The target is an ATP-binding protein from Actinomycetota.

Target sequence: MTHSHIAFSRSITVQPDTSQLYEVRRFVESVAADATLDSERTFDLMVAVSEACANAVEHSGSPGLPVKVKAACRGGRLVIQICDYGGFRLPSTANGFQRDHRGLGLPLMVALMDEVRIAKLSGGGTKVTLSVKLPAPALC

Starting antibody Fv, numbered sequentially along each chain: VH: QVQLQQPGAEVVKPGASVRLSCKASGYTFTKYFINWVKQRPGQGLEWIGNILPLIGATNHNEKFKSKATLTADTSSSTAYMQLSSLTSDDSAVYYCARNELLDYSFDYWGQGTTLTVSS VL: DVQMTQSPASLSVSVGETVTITCRASENIYYSLAWYQQKQGKSPQLLVYAASQLAAGVPSRFSGSGSGTQYSLKINSLQSEDFGSYYCQHYYNNQFTFGSGTKLEIK

Predicted starting complex, target first:
């Protein structure tokens, strides 16, 4: 079967709690395997997505709205988007990010990824976009 | 092979400072925390703090915040802990140990440096 | 800060016996606990992570269990090489906390 040459798009929707980080990491591992990302970069991506999801969970409104994680493989990159519809904030010293794992958030994401973008959604949420380059020749 | 190499012993005088080293090999140094652990003779283990070399972030046990300064040199894959204002209470074995970003257990340890603070 | 209370402080047991060491946390730690073995004069070595997962190369006679505030390390059919000290460890909020330790001596 030669499906590895086709661009793909997949998503998962999770409840905004930290127990869902395991499911998100399994999702990322699965899409990285399909994109033939090497194991070291796959781990980097899992770390960065975990940071982004933890931020989304921490800053979700009440009631906590679902967090959507989208993955797309195209243009020689694997792209992960983390969308939340609450009041996502960038890490700050006042929120304790420097006192726990999530305090590493944005600096760690920037250090591990080939690209990081943060945008506000028109409905009042936040989209974090993380991308990694695929090894040449890219499957998508 | 993952290795964390530490000098075996250091002898210093009270009131001085010392810089202990932990040289890493066999893995990507910048992407793992290096933790420092104190063990006085016949006593248990006490976590001092850690550093993530990739971004220079440090965390300390509050007890050691003014005693220990943690740094890393990525070009030599070496983590450092400087202990200041040494007293006899600082005489101990000091271990370095690593953990992954998503796994908080210490999977590899150095052999430890025995620090003796003696008049 | 989470405090870890480990019991017993010491045990004197014979080869072939089964040993259980307990670690209690001052609050729920959600399986974020590891166990280490330290033989006399050596550095600690990881035995169990995530409360119940054996580290690579660890004999199956070791097992970890527990939930909430209470966790245990069990050693079935104790061998002479198992004597030494055992420590639990918890991670929370960029802090690591070791239990007080259990010294396992051969009777």
């Amino acid at each position: 079967m030669t499906h590895s040459h086709i661009a793909f798009s997949r998503s998962i929707t999770v409840q905004p709690d930290t127990s869902q980080l395991y499911e998100v990491r399994r999702f990322v591992e699965s899409v990285a395997a399909d994109a033939t990302l090497d194991s070291e970069r796959t781990f980097d991506l899992m770390v960065a997505v975990s940071e982004a999801c933890a931020n989304a969970v921490e800053h979700s409104g009440s009631p906590g709205l679902p967090v959507k994680v989208k993955a797309a493989c195209r243009g020689g990159r694997l792209v992960i988007q983390i969308c939340d519809y609450g009041g996502f904030r960038l890490p700050s010293t006042a929120n304790g990010f420097q006192r726990d794992h999530r305090g590493l958030g944005l600096p760690l994401m920037v250090a591990l990824m080939d690209e990081v973008r943060i945008a506000k959604l028109s409905g009042g949420g936040t989209k974090v976009t993380l991308s990694v380059k695929l090894p040449a020749p890219a499957l998508c | 092979q993952v290795q964390l190499q530490q000098p075996g012993a250091e002898v210093v005088k009270p009131g001085a400072s010392v810089r202990l080293s932990c040289k890493a090999s066999g893995y990507t140094f910048t992407k793992y925390f290096i933790n420092w652990v104190k063990q006085r003779p016949g006593q248990g283990l006490e976590w001092i703090g850690n550093i993530l070399p990739l971004i220079g972030a440090t965390n300390h046990n509050e007890k050691f915040k003014s005693k220990a300064t943690l740094t890393a040199d990525t070009s030599s894959s070496t983590a450092y802990m400087q202990l200041s204002s040494l007293t006899s209470d600082d005489s101990a074995v000091y271990y370095c140990a690593r953990n992954e970003l998503l796994d908080y257990s210490f999977d590899y340890w150095g052999q430890g440096t025995t620090l003796t603070v003696s008049s | 800060d989470v405090q870890m209370t480990q019991s017993p402080a010491s045990l004197s047991v014979s080869v072939g016996e089964t040993v259980t060491i307990t670690c209690r946390a001052s609050e729920n730690i959600y399986y974020s606990l590891a166990w280490y073995q330290q033989k006399q004069g050596k550095s600690p070595q990881l035995l169990v992570y995530a409360a119940s997962q054996l580290a690579a190369g660890v004999p199956s006679r070791f097992s970890g269990s527990g939930s909430g505030t209470q966790y245990s390390l069990k050693i079935n059919s104790l061998q002479s090489e198992d004597f030494g000290s055992y420590y639990c460890q918890h991670y929370y909020n960029n802090q690591f906390t070791f239990g007080s330790g259990t010294k396992l001596e051969i009777k």

All structures and changes in binding described here are computed predictions, not measurements.

## Design 1: three loops

Heavy-chain T28H, E100W and L102E accompany light-chain N93H. In CDR-H3, L102 packs against target R25, F43, M46 and V47, while E100 grazes F43. T28 lightly touches target E40, and N93 brushes target R99 and D100.

Computed binding goes down sharply, and no reliable pose emerges. Placing a charge against a largely hydrophobic patch is a plausible cause, though the other mutations may contribute.

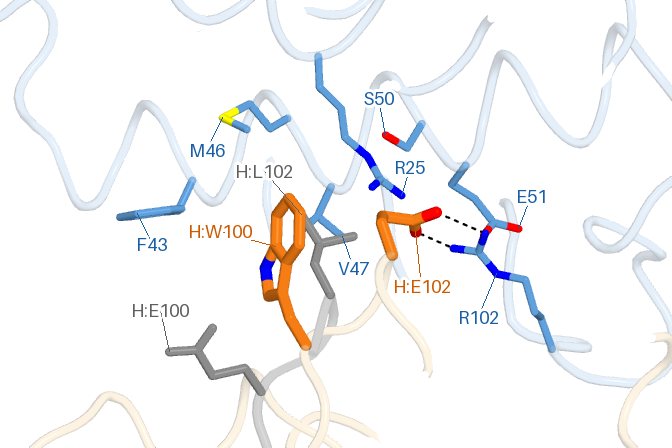
Heavy-chain L102E and E100W near target R25, F43, M46 and V47, with old side chains gray, new ones orange and target residues blue. In every panel, a dashed line is a polar contact in that particular model; some don't hold up in repeat predictions, and the text doesn't count them.

## Design 2: CDR-H3 and CDR-L3

Heavy-chain L102P alters the same packing leucine. Light-chain N93L and N94D replace asparagines that skim target R99 and D100, and H101, respectively.

The combination is predicted to be strongly deleterious, leaving the pose uncertain. Proline is nonpolar, but it lacks leucine's reach and may distort the loop.

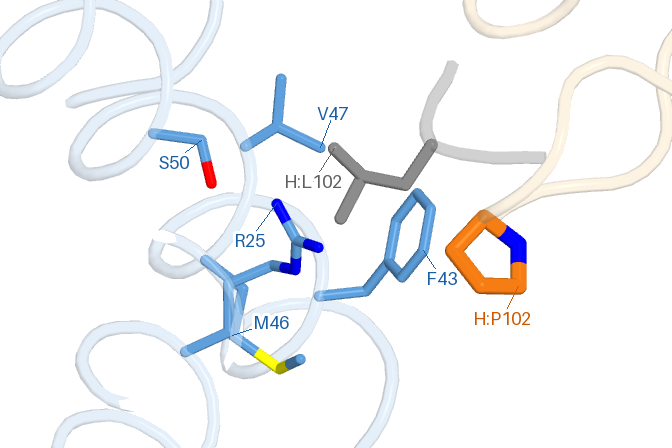
Heavy-chain L102P, laid onto the starting pose, beside target R25, F43, M46 and V47.

## Design 3: nonpolar substitutions

The heavy chain takes L52I, I55M and E100M. In CDR-H2, I55 rests on target L104 and P107, and L52 grazes L104 and L108. E100 sits at the edge of target F43.

Computed binding falls steeply, with no dependable pose. Both CDR-H2 positions stay hydrophobic, so shape may matter there, although E100M could also be responsible.

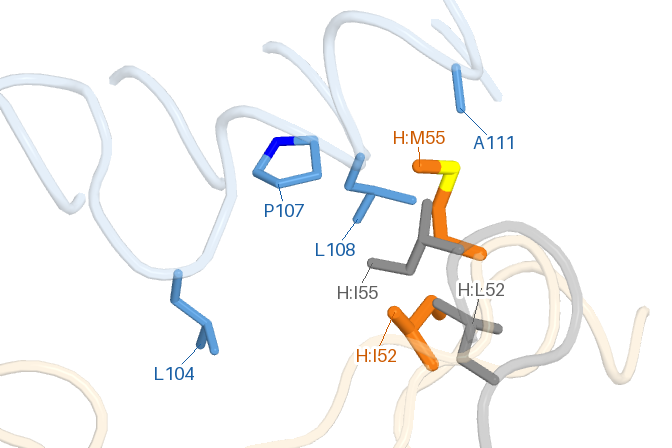
Heavy-chain I55M and L52I with target L104, P107, L108 and A111.

## Design 4: two asparagines

Heavy-chain N59D changes a CDR-H2 residue with no stable target contact. Light-chain N93S shortens the one brushing target R99 and D100.

The pair is predicted to be beneficial, and this design becomes the current lead. D59 forms a salt bridge with target R102, S93 packs against target R99, and heavy-chain Y104 gains contact with target D100. Either charge pairing or a closer fit to this target loop could explain the gain.

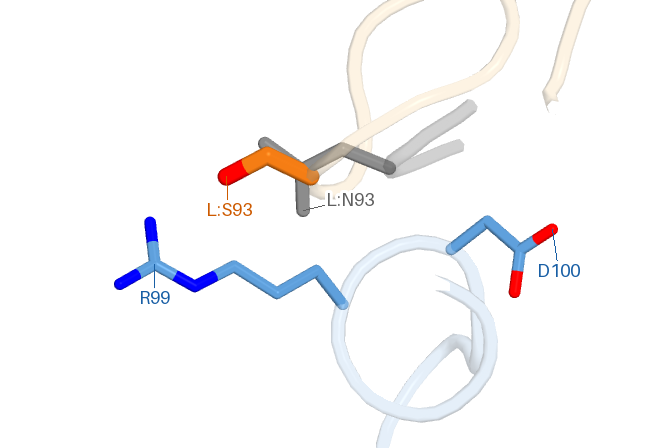
Light-chain N93S beside target R99 and D100.

## Design 5: around the target loop

Heavy-chain G56D joins light-chain S32K and Y92F. G56 has no lasting target contact, S32 in CDR-L1 hydrogen-bonds to target D100, and Y92 in CDR-L3 lies against target G96 and R99.

Computed binding goes up, and all three mutations enter the current lead. None of the new residues holds a steady target contact, so the contacts do not explain the improvement.

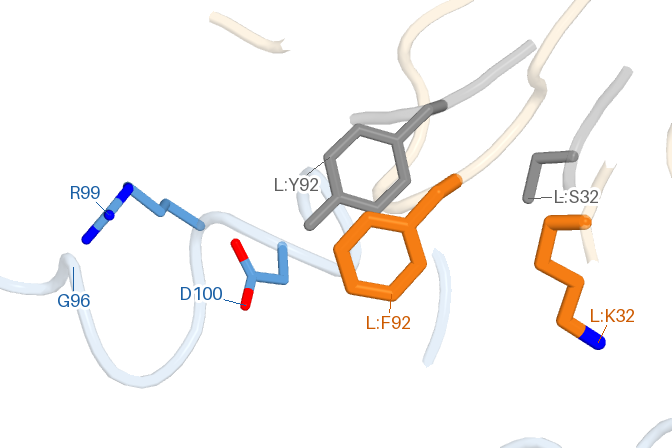
Light-chain Y92F and S32K near target G96, R99 and D100.

## Design 6: CDR-H1 and CDR-H2

The heavy-chain mutations are K31R, L52I and I55H. K31 forms salt bridges with target E40 and D44 and packs against L112. L52 grazes target L108, while I55 covers L104, P107 and L108.

The set is predicted to be highly deleterious, and the pose becomes unreliable. Arginine keeps the charge but changes its geometry, and histidine brings polarity to a nonpolar patch. Either could disturb the fit, as could L52I.

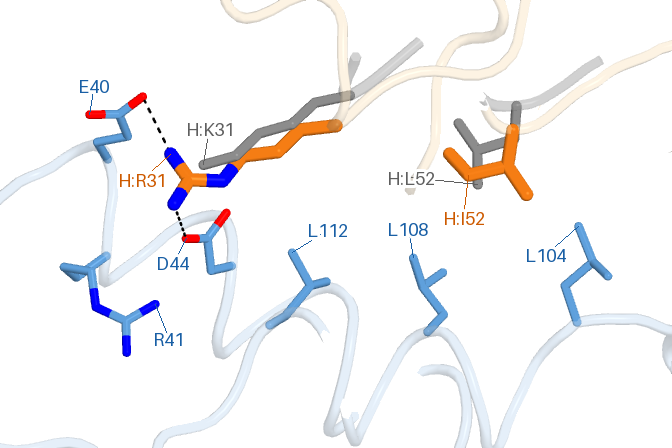
Heavy-chain K31R and L52I with target E40, D44, L104, L108 and L112.

## Design 7: charges in CDR-H3

Heavy-chain L101D replaces a leucine lying against target V47, and heavy-chain Y104K replaces a tyrosine just touching target L104.

Computed binding drops far below the current lead, without a credible pose. Both mutations bring charges toward aliphatic side chains, which probably costs hydration without supplying a good partner.

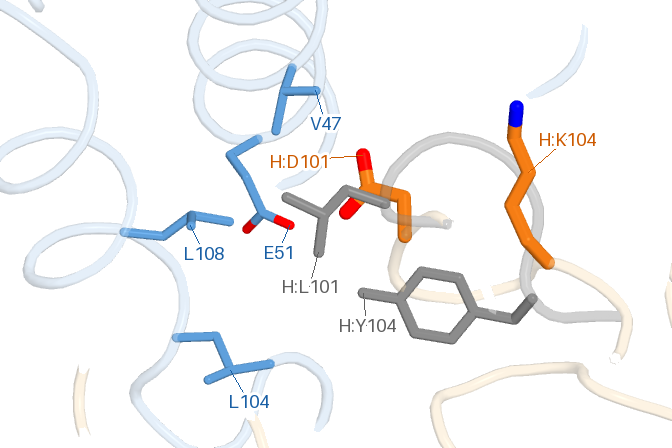
Heavy-chain L101D and Y104K, laid onto the current lead's pose, near target V47, E51, L104 and L108.

## Design 8: three aliphatic positions

The heavy chain receives I55Q, L101N and L102F. I55 contacts target L104, P107 and L108, and L101 contacts V47. L102 packs on its usual patch and makes a backbone hydrogen bond to target R25.

A large loss of binding is predicted, and no pose is well defined. The two amides likely give up hydrophobic packing, while phenylalanine may fit leucine's space poorly.

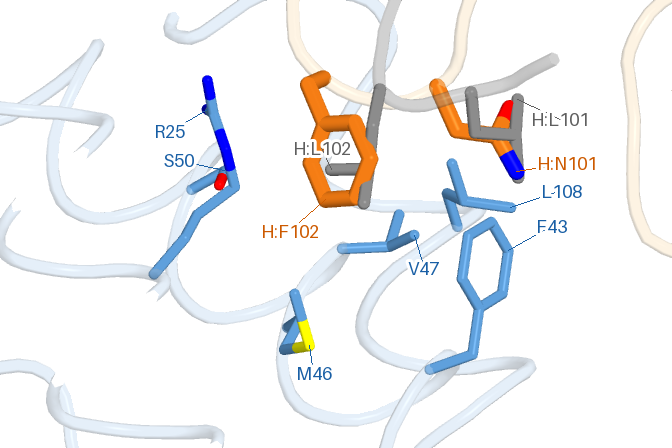
Heavy-chain L102F and L101N beside target R25, F43, M46, V47 and L108.

## Design 9: neighbors in CDR-H3

Heavy-chain E100L and L101I come with light-chain S93K. E100 grazes target F43, L101 rests on target V47, and S93 lightly touches target D100.

Here computed binding goes down, and the pose shifts. L100 packs against F43 and I101 against V47 and L108, while K93 has no stable contact. The added hydrophobic contact may not make up for the displacement.

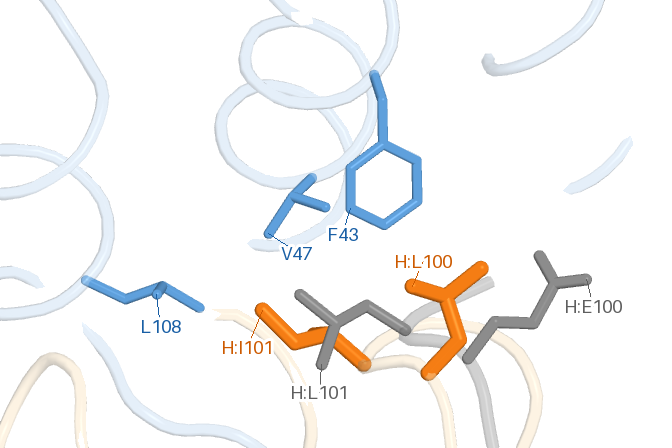
Heavy-chain L101I and E100L with target F43, V47 and L108.

## Design 10: a hydroxyl and a methyl

Heavy-chain F33Y adds a hydroxyl to the CDR-H1 ring that packs against target L104. Heavy-chain L101A trims the side chain on target V47.

Together they are predicted to be strongly deleterious. Y33 only skims target R102 and L104, and A101 still meets V47 but has less surface to offer. Looser packing at either site could account for the loss.

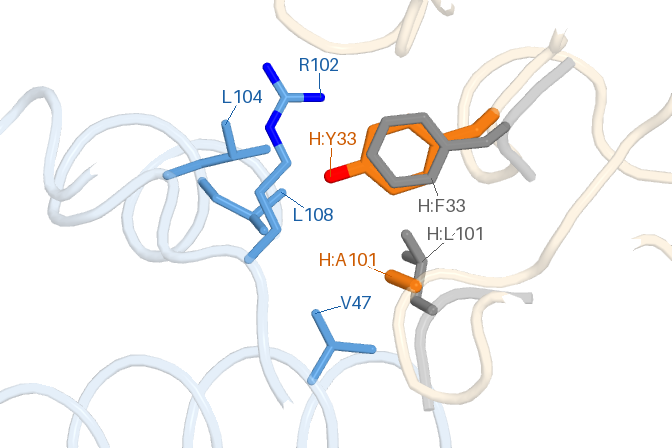
Heavy-chain L101A and F33Y near target V47, R102, L104 and L108.

## Design 11: two leucines

Heavy-chain L54N changes the CDR-H2 contact with target A111 and L112. Heavy-chain L102W enlarges the residue on target R25, F43, M46 and V47.

Computed binding goes down markedly, and the pose cannot be trusted. Asparagine probably suits its nonpolar partners poorly, and tryptophan may be too bulky. Charged, cyclic and aromatic replacements at position 102 all accompany large losses, suggesting a close fit for leucine, though none is tested alone.

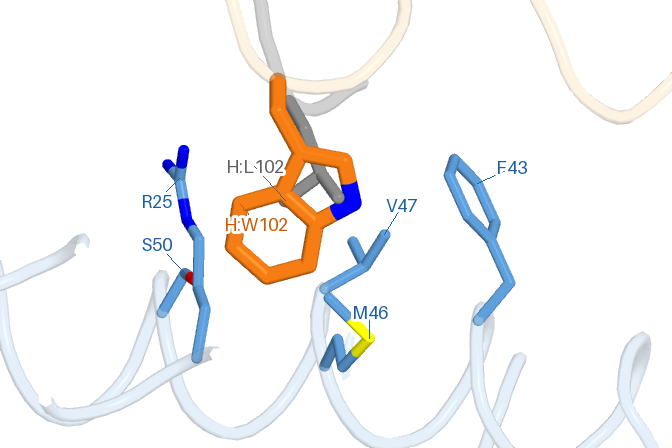
Heavy-chain L102W, laid onto the current lead's pose, beside target R25, F43, M46 and V47.

## Design 12: asparagines and aspartates

Heavy-chain A57N, D59N and E100D are combined with light-chain Y30D. A57 grazes target L104, D59 now packs against target R102, and E100 brushes target F43. Y30 has no steady contact.

Computed binding goes up, making this the current lead. The pose shifts: N57 hydrogen-bonds to target N95, the restored N59 packs on target F97, and heavy-chain D100 packs on F43. Light-chain D30 hydrogen-bonds to target T18, and light-chain N94 to the backbone of target Q98. These short polar side chains seem to secure the rim collectively, and aspartate at heavy-chain 59 proves dispensable here.

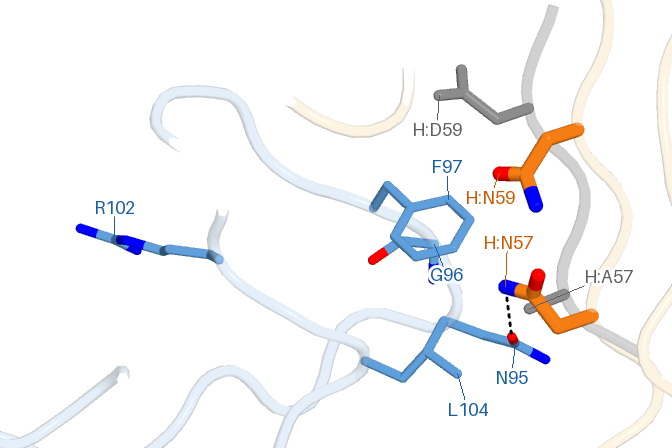
Heavy-chain A57N and D59N with target N95, F97, R102 and L104.

## Design 13: moving a positive charge

Heavy-chain L52I accompanies light-chain K32S and S93R. L52 skims target L104 and L108, K32 has no stable contact, and S93 hydrogen-bonds to the backbone of target D100.

The change is predicted to be deleterious. I52 and S32 make no lasting contacts, and R93 only brushes target E58, D100, H101 and R102. Losing serine's hydrogen bond may matter, and a preference for a small residue here would also fit the designs carrying histidine, leucine or lysine.

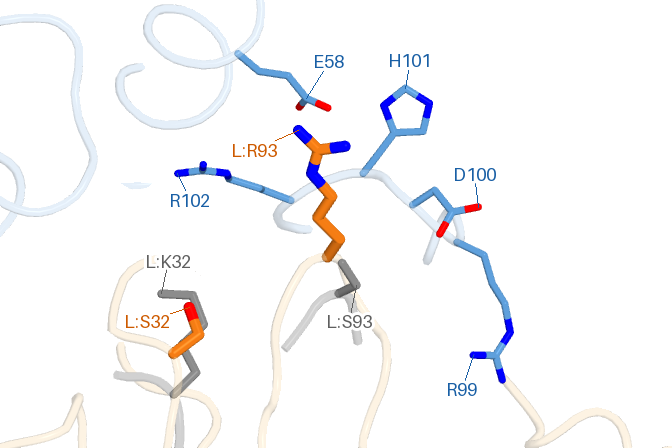
Light-chain S93R and K32S near target E58, R99, D100, H101 and R102.

## Design 14: aromatic substitutions

Heavy-chain L52F joins light-chain D30T and N94W. L52 grazes target L104 and L108, and D30 hydrogen-bonds to target T18. N94 packs on target F97 and bonds to the Q98 backbone.

Computed binding declines steeply. F52 packs against L104 and L108, while W94 lies along target H101, R102, G103 and L104 and hydrogen-bonds to the R102 backbone. Heavy-chain N57 also packs on L104, but T30 only skims T18. The new packing apparently cannot replace the earlier contacts with T18, F97 and Q98.

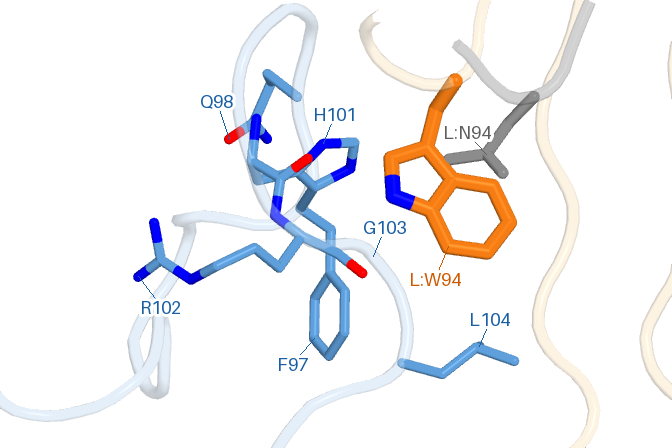
Light-chain N94W with target F97, Q98, H101, R102, G103 and L104.

## Design 15: reshaping CDR-H2

Heavy-chain L52V, L54V and N57W come with light-chain D30G. L52 brushes target L104 and L108, and L54 packs on A111 and L112. N57 and D30 hydrogen-bond to target N95 and T18, respectively.

The result is predicted to be severely deleterious. In a shifted pose, V52 and W57 pack on L104, V54 only grazes L108 and A111, and G30 has no steady contact. Heavy-chain I55 loses target L108, and light-chain N94 loses its bond to target Q98. Weaker packing and lost hydrogen bonds probably both contribute.

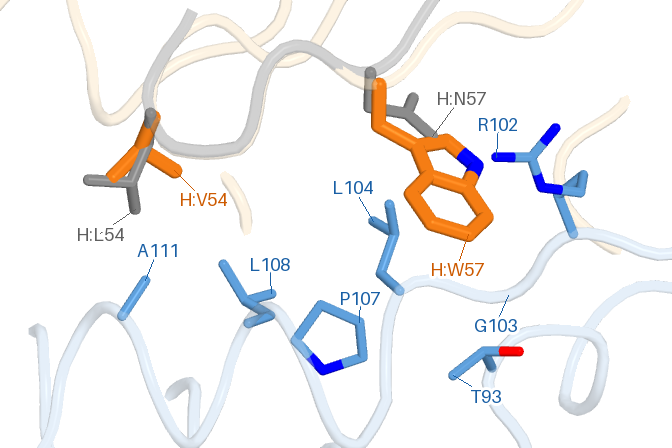
Heavy-chain N57W and L54V near target L104, P107, L108 and A111.

## What the predictions favor

Design 12 is the best overall, with a confidently modelled interface and far better predicted binding than the start. It carries heavy-chain G56D, A57N and E100D, and light-chain Y30D, S32K, Y92F and N93S.

Final sequence: VH: QVQLQQPGAEVVKPGASVRLSCKASGYTFTKYFINWVKQRPGQGLEWIGNILPLIDNTNHNEKFKSKATLTADTSSSTAYMQLSSLTSDDSAVYYCARNDLLDYSFDYWGQGTTLTVSS VL: DVQMTQSPASLSVSVGETVTITCRASENIDYKLAWYQQKQGKSPQLLVYAASQLAAGVPSRFSGSGSGTQYSLKINSLQSEDFGSYYCQHYFSNQFTFGSGTKLEIK

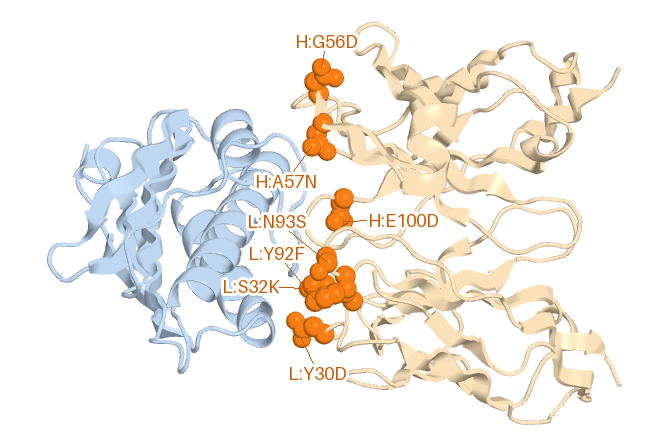
The final complex, with the target pale blue, the binder pale orange and side chains that differ from the start as orange spheres.

The predictions favor keeping the heavy chain's hydrophobic core: L102 on target R25, F43, M46 and V47; L101 on V47 and L108; L54 on A111 and L112; I55 on L104, P107 and L108; and F33 on L104. Beside it, heavy-chain K31 supplies a positive charge for target E40 and D44, and T28 hydrogen-bonds to E40.

At the rim, they favor short polar side chains. Heavy-chain N57, N59 and D100 meet target N95, F97 and F43, respectively. Light-chain D30 bonds to target T18, while S93 and N94 bond to the backbone of target D100 and Q98.

They argue against making the core's aliphatic residues polar, smaller or bulkier, and against trading rim hydrogen bonds for large side chains. Even conservative swaps in the core accompany predicted losses. Since every design combines mutations, these preferences remain inferences for any single position.